# Shaping a nanobody against acylphosphatase

The target is a bacterial acylphosphatase, a small enzyme that hydrolyses acyl phosphates. Its site spans helices and neighbouring loops, mixing aromatic and charged side chains.

Target sequence: MQVRAQIHGRVQGVFFRAWTQETAQRLGLKGWVRNCQDGSVELLAQGSKEVLEEFLQHCRQGPPAAQVSGVETEWVETGVDYVNFSVRY

Starting nanobody: EVQLVESGGGLVQPGGSLRLSCAASGFIDSLSPMAWYRQAPGKGRELVAGITRRGDAEYADSVKGRFTISRDNAKNTLYLQMNSLRPEDTAVYYCAAIALYSTPYFNLDAYWGQGTLVTVSS

The predicted pose of the binder on its target:
Amino acid sequence: MQVRAQIHGRVQGVFFRAWTQETAQRLGLKGWVRNCQDGSVELLAQGSKEVLEEFLQHCRQGPPAAQVSGVETEWVETGVDYVNFSVRY
Amino acid sequence: EVQLVESGGGLVQPGGSLRLSCAASGFIDSLSPMAWYRQAPGKGRELVAGITRRGDAEYADSVKGRFTISRDNAKNTLYLQMNSLRPEDTAVYYCAAIALYSTPYFNLDAYWGQGTLVTVSS
């Protein structure tokens, strides 16, 4: 399964992307994370639905000094496979 | 249980240098990002610098070129070398680490040290 998430709040300049990559890698998830021009963080993650739901709970908390105000998600099933979890710029 | 103990704070003149250390104890090999945060009186806690276990570092714009974060994974110690210190760098500096358990007891708690005071004044 795959989920796309848009994460709003005080989420840039707080180590969010690096924290997300490390968390996803520890959970065995594939995909990517990036900063958006509107100040949000966008990610795409692939894995089992159970692990993805757990990952999104961690994203709602975020790293220290992050202040997550909202997480918008879109769940899809896809045949496009990622081989790692990367930070996109 | 993880404990973080900061040291190296003190009084220094503008333009001076300090090196902060954060000794981590307990079982922290699952920790990935570690970071220094600071809090000046009457202000919120802000990121100063963060570093991954692989050594990828991120800095606040206000400290780029003056501060260097590093970690010694063998000693479980995080460092912050602070050069060209300015009065606006005066704050309590906190070490932080995120512990991830790879077992069914997954937990994203952040661990904080007690802080070390850095005062930059002439």
């Amino acid at each position: 399964m795959q989920v796309r998430a848009q994460i709003h709040g005080r989420v840039q300049g707080v180590f969010f992307r690096a924290w997300t990559q490390e968390t996803a890698q520890r959970l065995g998830l594939k995909g990517w994370v990036r900063n958006c021009q509107d100040g949000s963080v966008e990610l795409l993650a692939q894995g089992s639905k159970e692990v993805l739901e757990e990952f999104l709970q961690h994203c709602r908390q975020g790293p220290p000094a992050a202040q997550v105000s909202g997480v918008e998600t879109e769940w899809v099933e896809t045949g496009v496979d990622y081989v790692n979890f990367s930070v996109r710029y | 249980e993880v404990q973080l103990v900061e040291s190296g704070g003190g009084l220094v003149q503008p333009g001076g240098s300090l090196r902060l250390s954060c000794a981590a104890s307990g079982f922290i090999d699952s920790l990935s990002p570690m970071a220094w945060y600071r809090q000046a009186p009457g202000k919120g806690r802000e990121l100063v610098a963060g570093i991954t276990r692989r050594g990828d570092a991120e800095y606040a714009d206000s400290v780029k070129g003056r501060f260097t974060i590093s970690r010694d994974n063998a000693k479980n110690t995080l460092y912050l070398q602070m050069n060209s210190l300015r009065p606006e760098d005066t704050a309590v500096y906190y070490c932080a680490a995120i512990a991830l358990y790879s077992t069914p007891y997954f937990n994203l708690d952040a661990y904080w040290g007690q802080g070390t005071l850095v005062t930059v004044s002439s």

All structures and binding effects here are predicted, and none is measured. Residues are numbered sequentially along each chain, not by an antibody scheme. Mutations are always in the binder, and each variant is built on and compared with the template, the best design so far.

## CDR2 and CDR3 around the target's W19 and E22

Problem: Is it correct to say that A96V/L108N outperforms the template?

Solution: No, it is predicted to underperform. Binder L108 rests against target W19 and H58, while binder A96 has no stable contact. Polar asparagine probably suits those rings poorly, but the variant cannot be placed reliably.

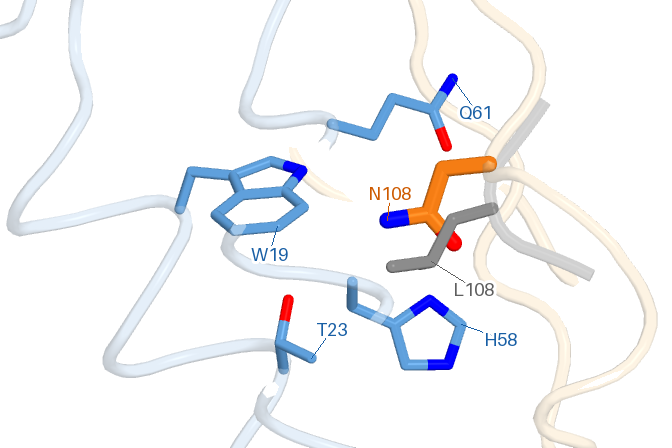
L108N beside target W19 and H58, with the old side chain gray, the new one orange and target residues blue. The close-ups each come from a single predicted structure, whose polar contacts are dashed; the text goes by what most predictions agree on, which may be fewer bonds.

Problem: After E58G/I98Y, how well does the nanobody bind?

Solution: Less well, by prediction. Binder E58 lies against target F15, and binder I98 against target W19 and P64. Glycine removes a packing surface and tyrosine may be too bulky, though the new arrangement is uncertain.

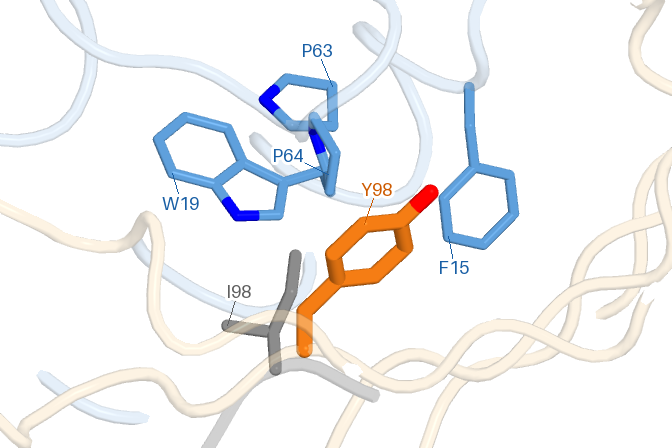
I98Y with target F15, W19, P63 and P64.

Problem: Does R54Y/L108F bind more tightly than the template?

Solution: No, predicted binding is weaker. Binder R54 forms a salt bridge with target E22 and a hydrogen bond to Q25. Tyrosine cannot supply that charge, and phenylalanine may crowd target W19 and H58. No dependable structure separates these explanations.

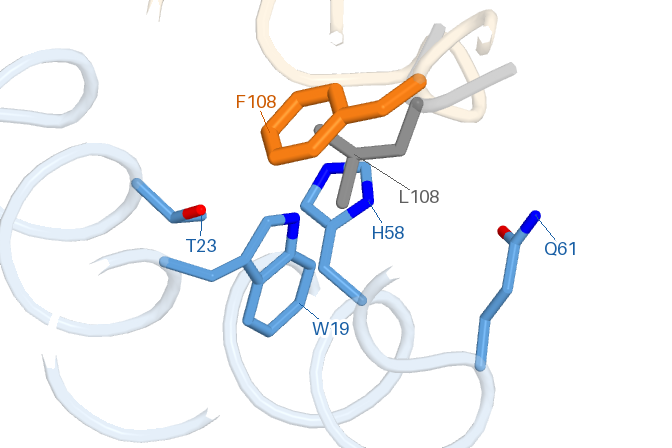
L108F with target W19, T23 and H58.

## The CDRs along the target's F15 and W19

Problem: Is it fair to say that P33L/Y101R outperforms the template?

Solution: Yes, it is predicted to, and both mutations carry forward. Binder P33 touches target F15 and E22, and the longer leucine also reaches A18 and W19, plausibly burying more nonpolar surface. Binder R101 grazes target R26, where tyrosine has no lasting contact. Elsewhere, binder E58 gains a salt bridge with target R17, and binder L108 trades target H58 for T23.

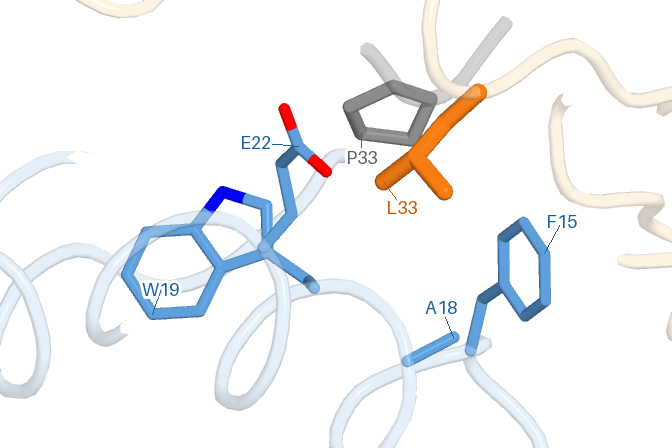
P33L with target F15, A18, W19 and E22.

Problem: How well does the nanobody bind after G50E/I51L/I98V?

Solution: Far less well, the prediction says. Binder G50 and I51 only brush target F15, as binder I98 does target W19. A charge beside F15 may be costly, but the variant's own contacts are unknown.

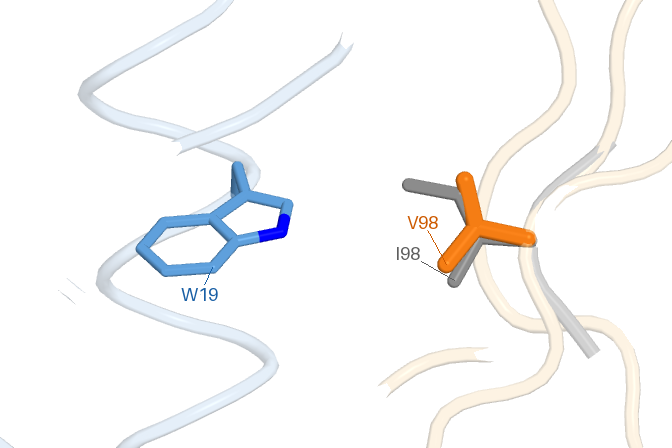
I98V near target W19, with the variant overlaid on the template's pose.

Problem: Does S32R/I98G/N107Y bind more tightly than the template?

Solution: No, it is expected to bind much less tightly. Binder S32 sits against target E22, binder I98 skims target W19, and binder N107 has no regular partner. Arginine may not fit and glycine may loosen CDR3, though no trustworthy pose supports either idea.

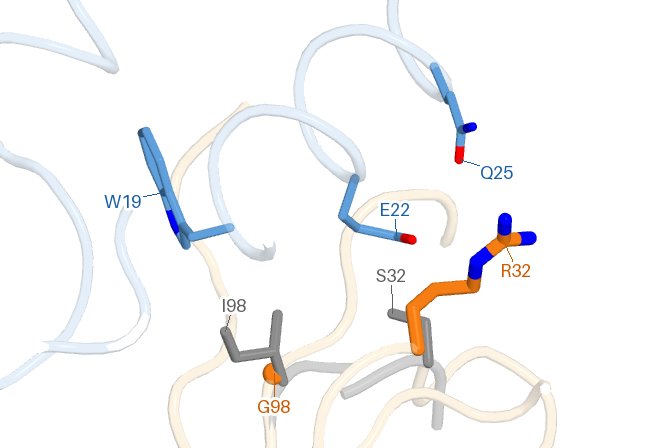
S32R/I98G near target W19, E22 and Q25, overlaid on the template's pose.

Problem: Is it correct that Y105K/L108I outperforms the template?

Solution: Yes, by a wide predicted margin, and it becomes the template. Binder I108 keeps leucine's contacts with target W19 and T23 and adds H58, suggesting that its branching fits better. Neither residue at binder position 105 has a stable contact. Binder R54 gains a salt bridge to target E22, while binder S32 loses its packing there and binder E58 its bridge to target R17. Neither mutation can take sole credit.

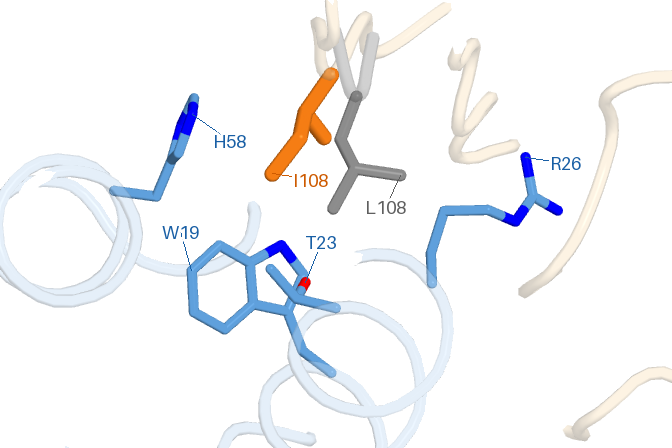
L108I with target W19, T23, R26 and H58.

Problem: After L33M/E58F/I98L, how does binding fare?

Solution: It is predicted to be far weaker. In the template, L33 meets target F15, W19 and E22, E58 meets target F15, and I98 meets target P64. All the replacements are hydrophobic, yet no clear pose emerges, hinting that nonpolar character alone is insufficient.

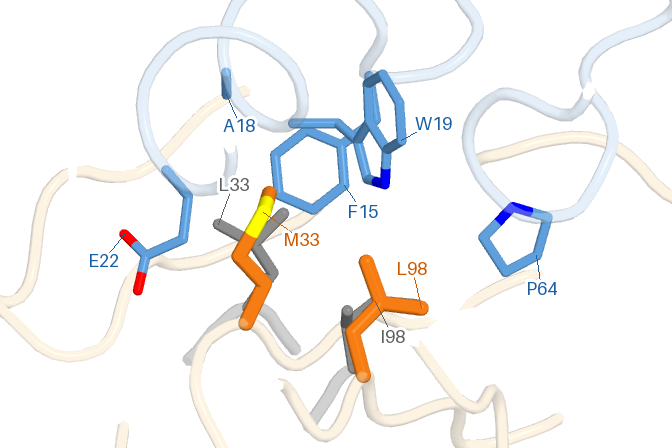
L33M/I98L with target F15, W19, E22 and P64.

Problem: Does L33M/A110P bind more tightly than the template?

Solution: No, less tightly as modelled. Methionine keeps leucine's contacts and adds target A18, while proline, like alanine, only grazes target P64. Binder R54 loses its salt bridge with target E22. That loss, methionine's flexibility or proline's backbone constraint could outweigh the added contact.

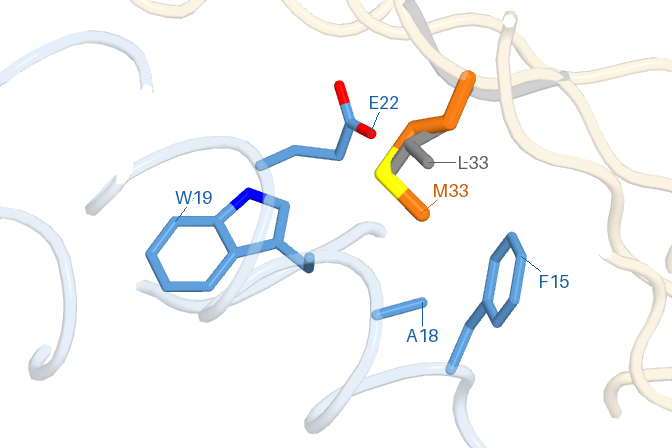
L33M with target F15, A18, W19 and E22.

Problem: Is it true that L33D/G50S/R54Y outperforms the template?

Solution: No, it is predicted to underperform badly, with no reliable placement. Aspartate puts a negative charge where leucine meets target F15, W19 and acidic E22, which is probably unfavorable. Serine adds a side chain near target F15, and tyrosine cannot keep arginine's salt bridge to E22.

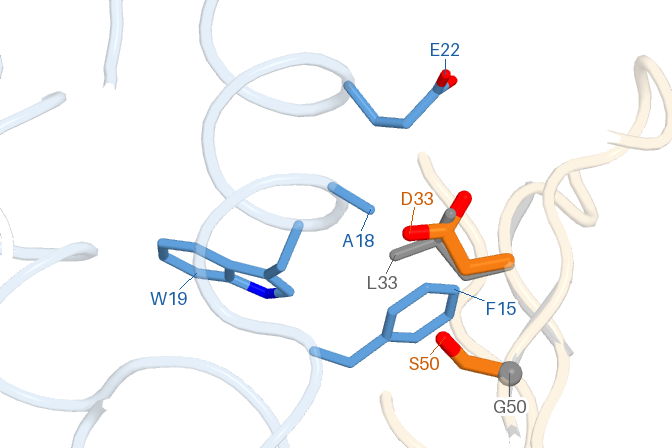
L33D/G50S near target F15, W19 and E22, overlaid on the template's pose.

## The target's helices and the interface rim

Problem: With L100F/F106L, how well does the nanobody bind?

Solution: Better than before, by prediction, and both mutations stay. Binder F100 keeps leucine's packing against target E22 and R26 and its backbone hydrogen bond to R26, and adds T23. Binder L106 still rests on target T23, R26 and L27, but replaces phenylalanine's packing against E54 and H58 with hydrogen bonds from its backbone. Moving the bulk may seat CDR3 better. Binder S32 gains contacts with target E22 and R26, while binder L33 and R54 lose their packing and salt bridge, respectively, with E22.

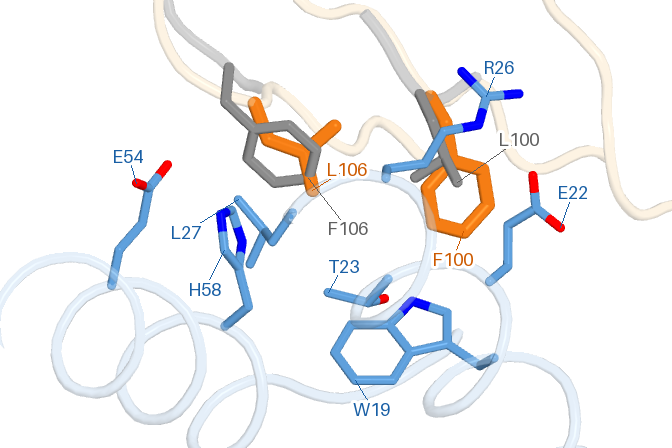
L100F/F106L with target E22, T23, R26, L27, E54 and H58.

Problem: Does D29V/A57T/N107R bind more tightly than the template?

Solution: Yes, predicted binding is tighter, and all three carry forward. None of these positions consistently touches the target before or after, so direct contacts do not explain the gain. The effect may be indirect: binder L47 gains a backbone-to-backbone hydrogen bond with target G13, and binder Y37 and L33 now meet target V14 and E22, respectively. Binder S32 releases target E22 and R26.

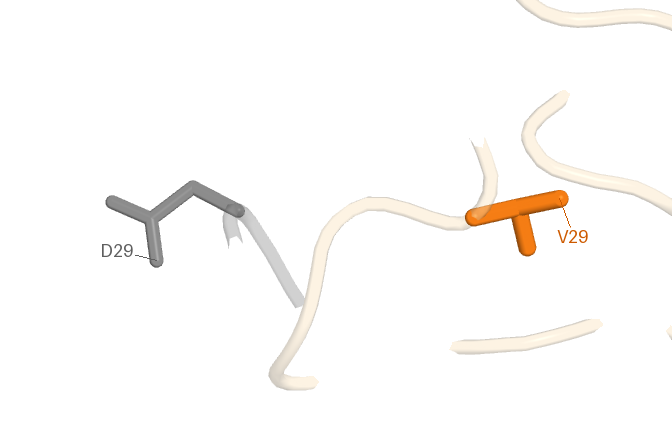
D29V, with the previous binder overlaid on the new pose and no target residue close enough to draw.

Problem: Is it correct to say that R53H/F100Q outperforms the template?

Solution: No, its predicted binding is far poorer. Binder R53 packs against target E22 and forms a salt bridge with it, despite the nearby positive charge of target R26. Histidine offers only a hydrogen bond to E22. Glutamine loses phenylalanine's hold on target E22, T23 and R26. The binder's framework also loses hydrogen bonds to target G13 and V14, and new contacts with target P64 and Q21 apparently cannot compensate.

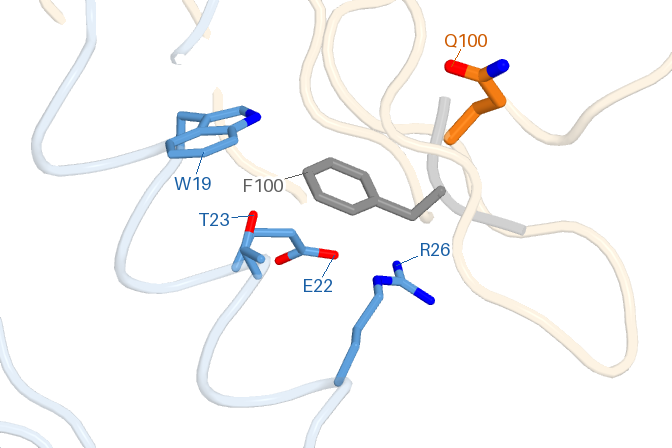
F100Q with target W19, E22, T23 and R26.

Problem: After L106F/I108M, how well does the nanobody bind?

Solution: Much less well, as computed. Binder F106 touches target T23, R26, L27 and H58 but lacks leucine's backbone hydrogen bonds to E54 and H58. Binder K105 also loses contact with target E54. Methionine touches the same residues as isoleucine, so the lost bonds are a plausible cause, though its flexibility may contribute.

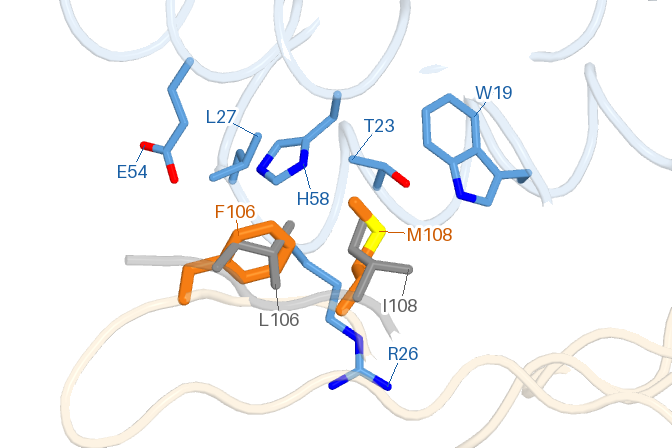
L106F/I108M with target W19, T23, L27, E54 and H58.

Problem: Does L31D/R54L/F100R bind more tightly than the template?

Solution: No, it is predicted to bind far less tightly. Phenylalanine's packing and backbone hydrogen bond give way to an arginine that merely brushes target R26, perhaps through charge repulsion. Binder positions 31 and 54 lose faint contacts with target R26 and Q25, respectively, and binder Y37 shifts from target V14 to P64.

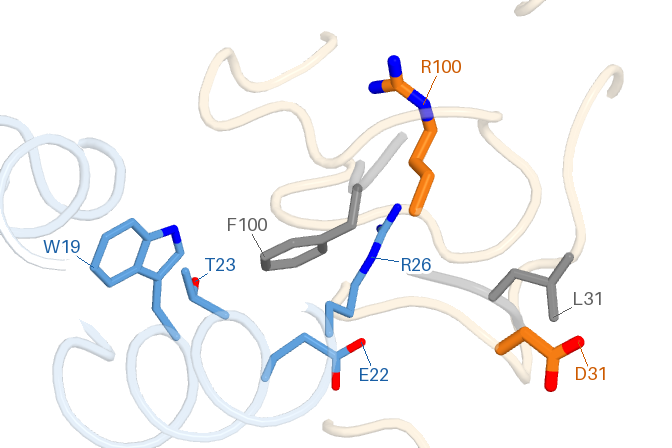
L31D/F100R with target W19, E22, T23 and R26.

Problem: Is it fair to say that G50R/R53K outperforms the template?

Solution: No, it is expected to fall far short. Arginine may find no room where binder G50 skims target F15. Lysine keeps the charge of binder R53 but may pair less well with target E22. Without a credible pose, the cause stays open.

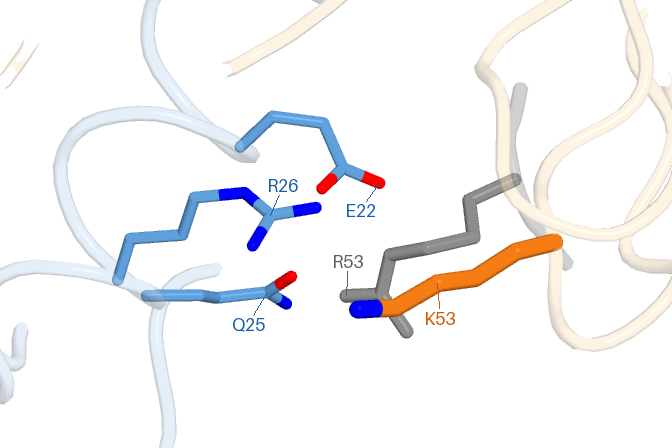
R53K with target E22, Q25 and R26.

## The whole interface

The best design combines D29V/P33L/A57T/L100F/Y101R/Y105K/F106L/N107R/L108I. It is predicted to bind far better than the starting nanobody, with a confidently modelled interface.

Final sequence: EVQLVESGGGLVQPGGSLRLSCAASGFIVSLSLMAWYRQAPGKGRELVAGITRRGDTEYADSVKGRFTISRDNAKNTLYLQMNSLRPEDTAVYYCAAIAFRSTPKLRIDAYWGQGTLVTVSS

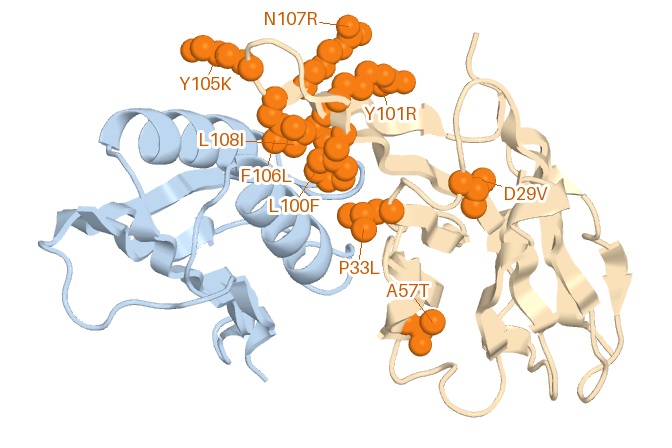
The final complex, with the target pale blue, the binder pale orange and side chains changed from the start as orange spheres.

Because every variant combines mutations, preferences at single positions are inferences. The predictions favor well-fitted hydrophobic side chains: binder L33 against target F15 and W19, binder I98 against target W19 and P64, and binder I108 against target W19, T23 and H58. Around target T23 and R26, they favor phenylalanine at binder position 100 and leucine at 106, both also making backbone hydrogen bonds.

Salt bridges flank this patch, joining binder R53 to target E22 and binder E58 to target R17. Framework residues Y37, L47 and W112 cover the target loops around V14 and P64.

The predictions disfavor variants that put polar or charged side chains at binder positions 33, 100 or 108, or that replace G50, R53 or I98. Even methionine at 33 or 108 appears only in variants predicted to be weaker, suggesting that this target rewards shape as well as hydrophobicity.